User: The target is a UBC core domain-containing protein from Thraustochytriaceae, possibly a single domain of it: MANVIVPRSFKLLEELEQGEKGGGVPANHAGFISYGLNDSEDITLSYWNASIIGPQNTALGDRIYSLKIYCDESYPDHPPLVTFITKINMNGVDQNTGRCAKMPGWNRDCSIATCLCYLREQMVRASKLQQPPENSEY

The starting design is a 79-residue minibinder: NLIERIKKIYQKAVRGDLEAQREFYQIMRELRRGADDDDDDDDDDGSELMKRLLKELKALIKRSPSEEYKEYFERLLNQ

Folding the sequences together gives this model.
Amino acid sequence: MANVIVPRSFKLLEELEQGEKGGGVPANHAGFISYGLNDSEDITLSYWNASIIGPQNTALGDRIYSLKIYCDESYPDHPPLVTFITKINMNGVDQNTGRCAKMPGWNRDCSIATCLCYLREQMVRASKLQQPPENSEY
Amino acid sequence: NLIERIKKIYQKAVRGDLEAQREFYQIMRELRRGADDDDDDDDDDGSELMKRLLKELKALIKRSPSEEYKEYFERLLNQ
């Protein structure tokens, strides 16, 4: 582990750059995850939008899930708060609000992309659950 | 002059100015990209300017009193 601590704003600027390039995700998620700032003028880098395409060959396949993400002032010591906008029936997602439970194993080396990849992996496990109508929102 | 503008941006950035931090991040990215594109032996004018600017910036960062930003910026420039 490098001893260099990345300050919050610079970590988020690196993440913004990665999101613009479509990078920061493993190959099996590449092209199925996107993220960026909600407002490009948000100098605090706090409010983000994301999209996940459901895994193919699942009940969630080809559905586009929109999410909103909030990084507080203590990010990345605090994980981001992630909320689905598009309804999804999946363990760890509040069925009334879309709020996601904290990602297991969060540490300050994780990122927004880490959370999104984790959620997409969980979607495979949710494939056996009845899903809300496509494109319904909370 | 360009170097003095960068020094002022850096000083604001290490004091927590968020716009300066974003601006300084972009400057460092451009300098690193320029350095990567050059093989850097004997150069044309543009490459030589980039090398001088990079050298001046590394010296500025090395003398910074802020250890948090110093270590991060040195890592970024050396990637």
């Amino acid at each position: 582990m490098a001893n260099v601590i990345v300050p919050r704003s610079f970590k988020l600027l690196e993440e913004l750059e990665q999101g613009e390039k479509g990078g920061g995700v493993p190959a099996n998620h590449a092209g199925f995850i996107s993220y960026g700032l909600n407002d490009s003028e948000d100098i605090t880098l706090s409010y983000w939008n994301a999209s996940i395409i459901g895994p193919q060959n699942t009940a969630l396949g080809d559905r586009i899930y929109s999410l909103k993400i909030y990084c507080d002032e203590s990010y990345p010591d605090h994980p981001p708060l992630v909320t689905f906008i598009t309804k999804i029936n999946m363990n760890g997602v509040d069925q009334n609000t879309g709020r996601c439970a904290k990602m297991p194993g969060w540490n300050r080396d994780c990122s927004i992309a880490t959370c999104l990849c984790y959620l997409r992996e969980q979607m495979v496990r949710a494939s056996k659950l009845q899903q809300p109508p496509e494109n319904s929102e909370y | 002059n360009l170097i003095e503008r960068i020094k002022k941006i850096y000083q604001k950035a290490v004091r927590g100015d968020l716009e300066a931090q974003r601006e300084f991040y972009q400057i460092m990215r451009e300098l690193r990209r320029g350095a990567d594109d050059d093989d850097d032996d004997d150069d044309d004018d543009g490459s030589e300017l980039m090398k001088r600017l990079l050298k001046e910036l590394k010296a500025l960062i090395k003398r910074s009193p802020s250890e948090e930003y110093k270590e991060y910026f040195e890592r970024l420039l050396n990637q």

Where do they meet?

Advisor: Nothing here has been measured; all structures and effects on binding are a model's predictions. The site includes a helical stretch of the target bearing S9, F10, L13, E14 and E17, along with loop residues V4 to P7 and S40 to L45. The binder's helix 2 lies against that stretch and the loop around target I43, while its helix 4 meets target V4, V6, P7, F10 and E14.

User: If L2F/L53A were built, would it beat the starting design at binding the target?

Advisor: Most likely, yes. Binder positions 2, in helix 1, and 53, in helix 3, make no lasting contact with the target before or after, so contacts don't explain the predicted gain. This variant becomes the current lead.

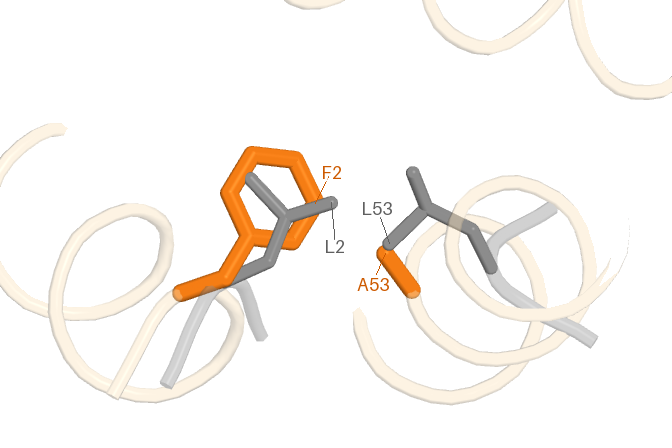
L2F/L53A, with old side chains gray and new ones orange; target residues, blue in close-ups, are too distant to appear here. Dashes in these pictures mark polar contacts in a single prediction; the description keeps to bonds found in a majority of the models.

User: Is L18Y/R75K tolerated in the current lead without loss of affinity?

Advisor: No, a large loss is predicted. In helix 2, Y18 rests on target I43 and T44 as leucine does. In helix 4, K75 lies against target V4, like the lead's arginine. Elsewhere, binder Q21 gains packing with target S9, but binder R22 loses its hydrogen bond to the target's S40 backbone, and binder M28 and Y69 come off target F10. The bulkier tyrosine may shift the binder, though neither change is isolated.

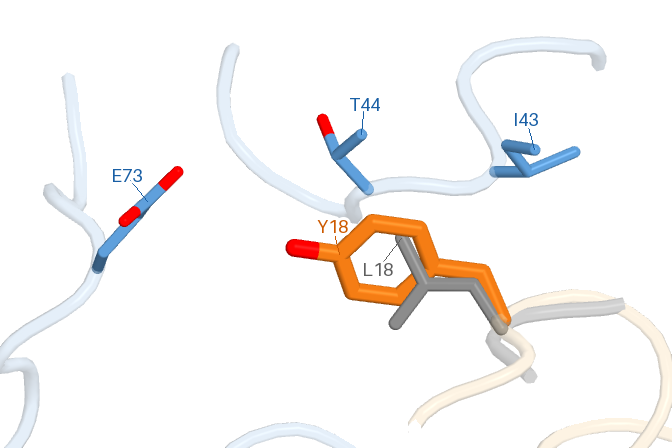
L18Y beside target I43, T44 and E73.

User: Evaluate the effect of Y25M/R75F on affinity.

Advisor: Predicted affinity falls sharply. The lead's Y25, in helix 2, covers target F10, L13 and E14 and hydrogen bonds to E17, while its R75 touches target V4. The variant cannot be placed reliably, so its contacts are unknown. Methionine lacks tyrosine's ring and hydroxyl, a plausible cause, though F75 may contribute.

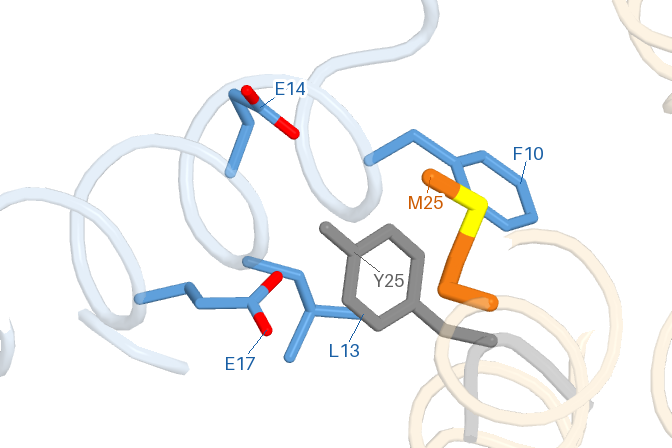
Y25M with target F10, L13, E14 and E17.

User: Would L31V/I61A bind better than the current lead?

Advisor: Probably not; it is expected to fall far short. Binder positions 31, in helix 2, and 61, in helix 3, have no persistent target contact in either form. Smaller side chains might weaken the binder's own core, but the interface offers no explanation.

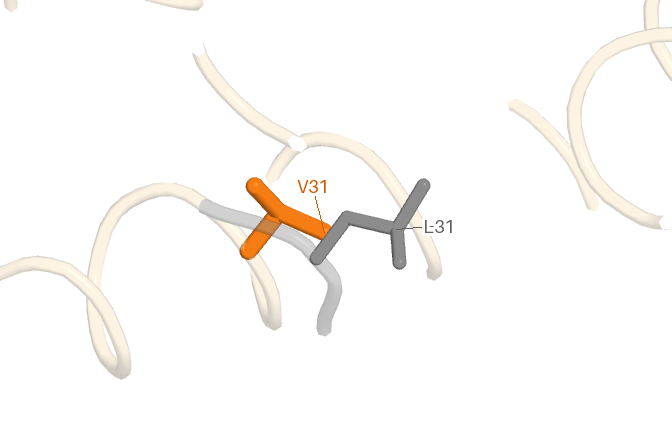
L31V, with no target residue near enough to draw.

User: Can the binder take L18S/R29L and keep its affinity?

Advisor: No, the model predicts a steep loss. In the lead's helix 2, L18 sits against target I43 and T44, and R29 forms a salt bridge with target E17. No dependable bound structure emerges for the variant. Serine offers little nonpolar surface and leucine has no charge to pair, so either change could be responsible.

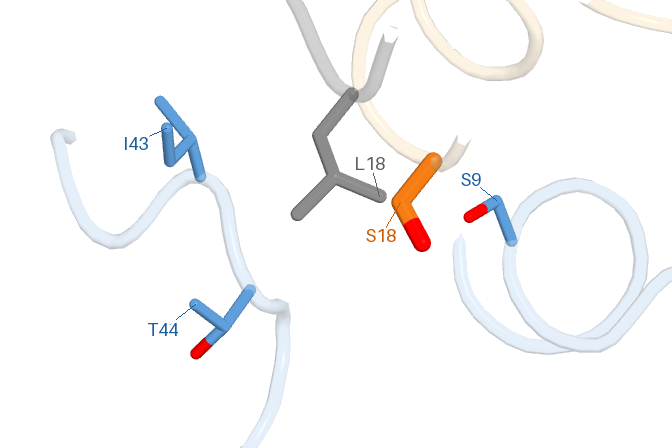
L18S with target S9, I43 and T44.

User: What does Y72V/R75I do to affinity?

Advisor: It greatly lowers predicted affinity. The lead's Y72, in helix 4, spans target V6, P7, F10 and E14 and hydrogen bonds to E14, with binder R75 nearby on target V4. How the variant would sit is uncertain. Valine probably cannot fill the tyrosine's place, and both new residues are beta-branched, which helices tend to disfavor.

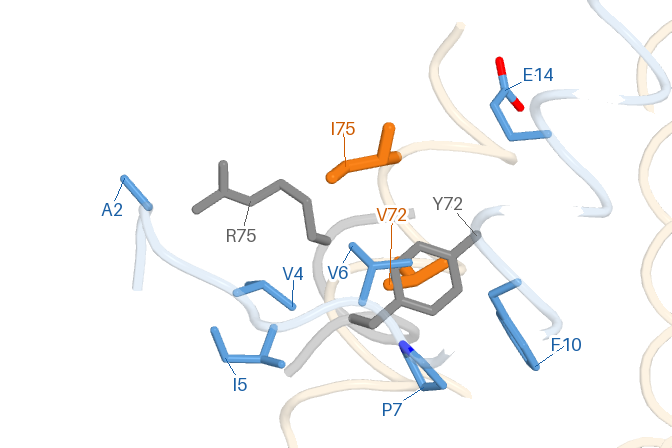
Y72V/R75I with target residues including V4, V6, P7, F10 and E14.

User: Assuming E19D/Y25Q were built, would it outdo the current lead?

Advisor: Probably not; its predicted binding is far weaker. The lead's E19, in helix 2, leans on target I43, and its Y25 covers target F10 and L13. The model settles on no trustworthy arrangement for the variant. Glutamine can hydrogen bond but has no aromatic face, and the shorter aspartate may add to the cost.

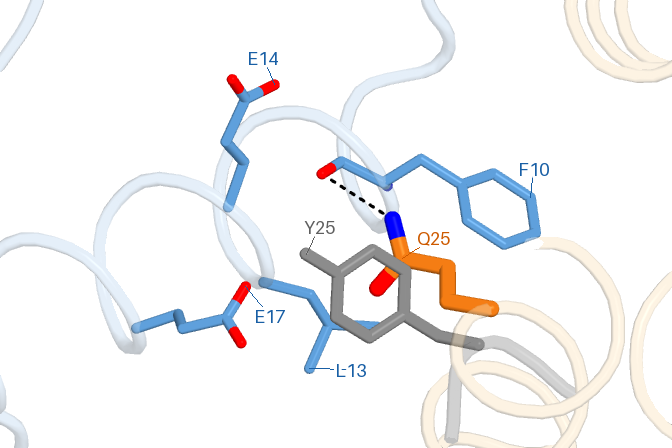
Y25Q with target F10, L13, E14 and E17.

User: Is E19Y/Y69H tolerated?

Advisor: No, computed affinity drops a long way. Binder Y19 still touches target I43. In helix 4, H69 keeps target P7 and adds a hydrogen bond to the target's I5 backbone, but gives up tyrosine's contact with F10. Binder R22 and F73 gain packing on target I43 and P7, respectively. However, binder Q21 leaves target F10, R22 loses its bond to target S40, and Y72 stops packing against target E14. Poorer coverage of F10 may outweigh the additions.

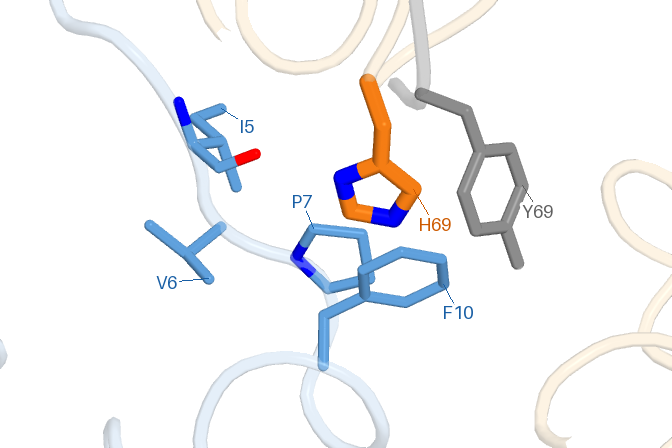
Y69H with target I5, V6, P7 and F10.

User: Evaluate E68V/E71I.

Advisor: Affinity is predicted to decrease greatly. The lead's E68, in the loop before helix 4, only grazes target I5 and P7, and its E71, within that helix, brushes target V4. Valine and isoleucine make fuller contact with those same partners, while binder M28 loses target F10. Extra nonpolar packing at this edge apparently isn't enough, and the contacts don't clearly explain so large a drop.

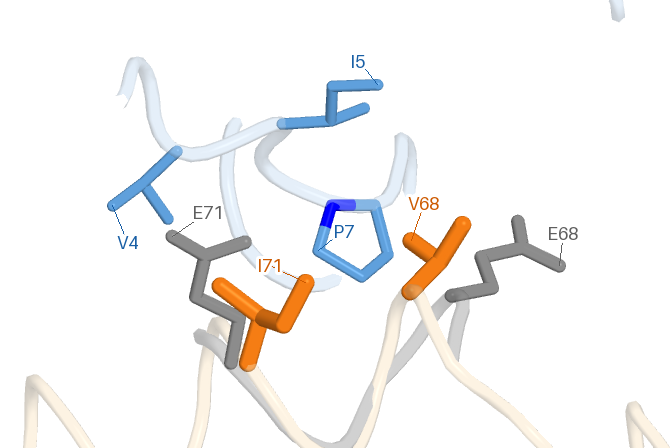
E68V/E71I with target V4, I5 and P7.

User: Would E19L/F73W beat the current lead?

Advisor: Probably not; it is expected to trail by a wide margin. In the lead, E19 touches target I43, and F73, in helix 4, meets target F10. The variant's placement is too uncertain to read. Tryptophan may be too large beside F10, but its effect cannot be separated from the leucine's.

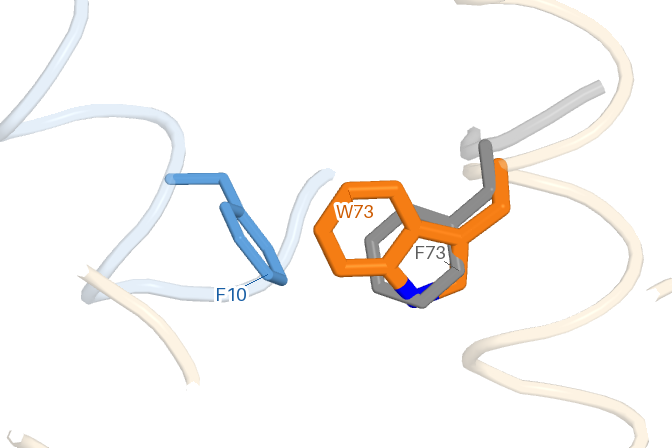
F73W next to target F10.

User: Does affinity survive Y25K/R75Y?

Advisor: No, the predicted loss is large. Binder K25 still lies along target F10 and L13 and forms a salt bridge with E14, but the hydrogen bond to E17 is gone. Binder Y75 stays on target V4. Binder L18 gains target L13 and L45, and R29 gains a salt bridge with target E14. Meanwhile, binder E19 leaves target I43, and R22 loses target L13 and S40. Helix 2 seems to resettle, with new charge pairs failing to make up for the missing tyrosine.

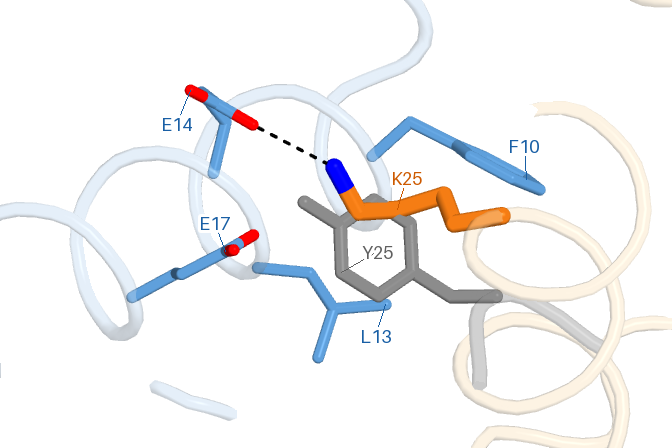
Y25K with target F10, L13, E14 and E17.

User: How does E19Q/Y72W affect affinity?

Advisor: Modelled affinity decreases sharply. With no credible structure for the complex, it is unclear whether binder Q19 keeps target I43, or whether W72 covers target V6, P7 and F10. Tryptophan is larger than tyrosine and lacks the hydroxyl suited to target E14, so being aromatic may not suffice here. E19Q could also contribute.

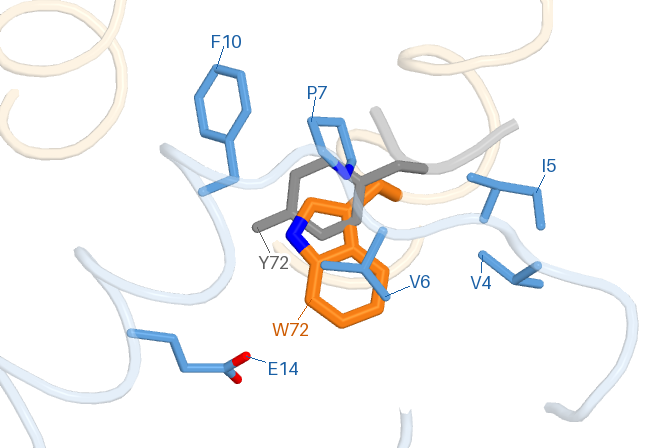
Y72W with target V4, I5, V6, P7, F10 and E14.

User: If E71N/R75K were made, would it bind better than the current lead?

Advisor: Probably not; it is predicted to fall short. Both new helix 4 residues rest against target V4, which the lead's R75 also contacts and its E71 only skims. Binder M28 loses target F10, which may be part of the cost. The current lead still carries only L2F/L53A.

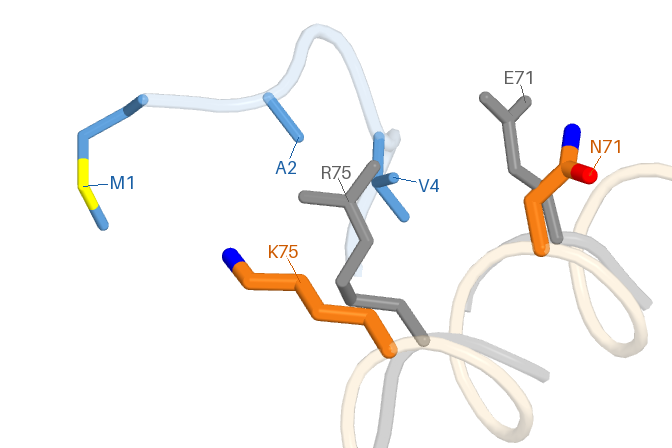
E71N/R75K with target M1, A2 and V4.

User: Is R29K/E71D tolerated without loss of affinity?

Advisor: Yes, and predicted affinity even improves. Binder K29 keeps the salt bridge with target E17 and packs against it, without arginine's close approach to the positive target K21. Binder D71 sits more fully on target V4 than glutamate does. Less repulsion, a closer fit or both could explain the gain. This variant becomes the current lead.

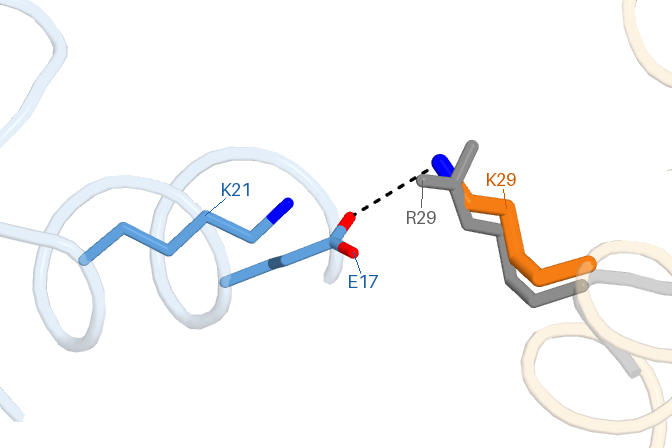
R29K with target E17 and K21.

User: Evaluate the effect of E68A/Q79M.

Advisor: Computed affinity decreases. Both positions lie in binder loops. Alanine gives up E68's faint touch on target P7, and position 79 has no stable target contact either way. These small differences hardly explain the loss.

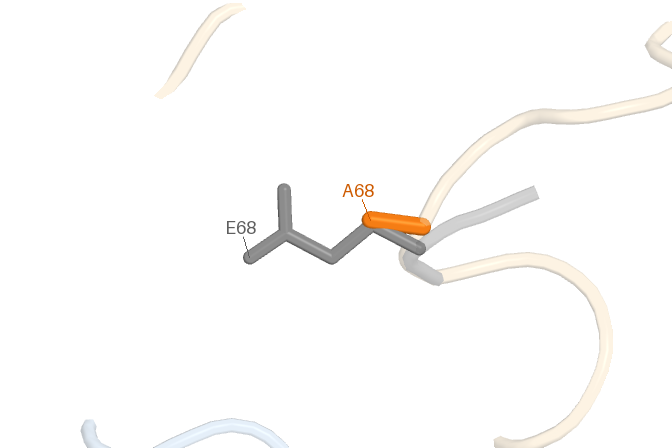
E68A, with no target residue within drawing distance.

User: Assuming M50Y/R75M were built, would it beat the current lead?

Advisor: Most likely, yes. Binder position 50, in helix 3, makes no sustained target contact with either side chain, and M75 lies against target V4 as arginine does. An uncharged, flexible side chain may suit that valine better, though an indirect effect of Y50 could also account for the predicted gain. Both changes join the current lead.

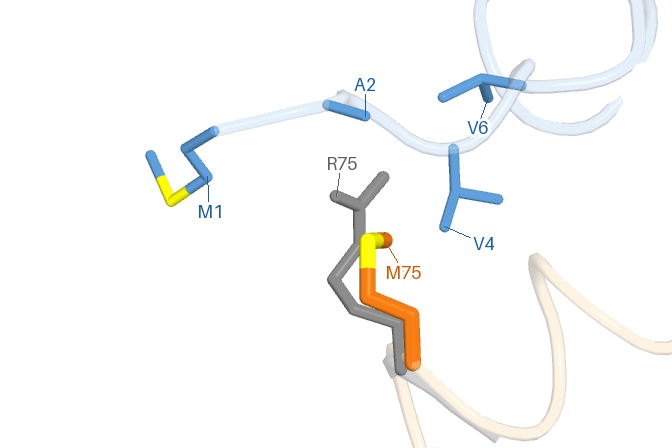
R75M with target M1, A2, V4 and V6.

User: Which design is best overall?

Advisor: The one carrying L2F/R29K/M50Y/L53A/E71D/R75M, predicted to bind far better than the start: NFIERIKKIYQKAVRGDLEAQREFYQIMKELRRGADDDDDDDDDDGSELYKRALKELKALIKRSPSEEYKDYFEMLLNQ

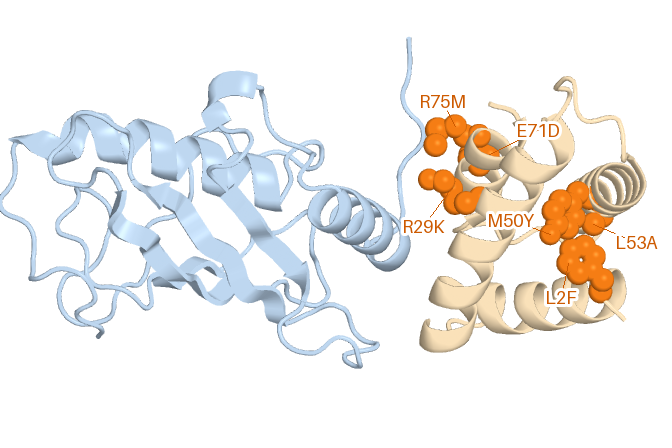
The final complex, with the target pale blue, the binder pale orange and side chains that differ from the start as orange spheres.

User: What does this target want from a binder?

Advisor: The predictions favor enclosing target F10. In the final interface, which is modelled with confidence, binder Q21, Y25, M28, Y69, Y72 and F73 all touch it. Tyrosine appears to suit positions 25 and 72 because it combines broad packing with hydrogen bonds to target E17 and E14, respectively.

Around that center, the favored binder keeps L18 against target I43 and T44, E19 against I43, and hydrogen bonds from Q21 to target S9 and from R22 to the target's S40 backbone. It pairs a lysine at 29 with target E17, and meets target V4 with a short aspartate at 71 and a nonpolar methionine at 75.

The predictions argue against replacing the binder's aromatic residues around F10, removing the positive charge at 29, making 68 and 71 hydrophobic together, or shrinking L31 and I61 together. Because the changes come in pairs, each single-position preference is an inference. Overall, the model favors preserving the cover over F10 and the bond to S40 above adding contacts at their expense.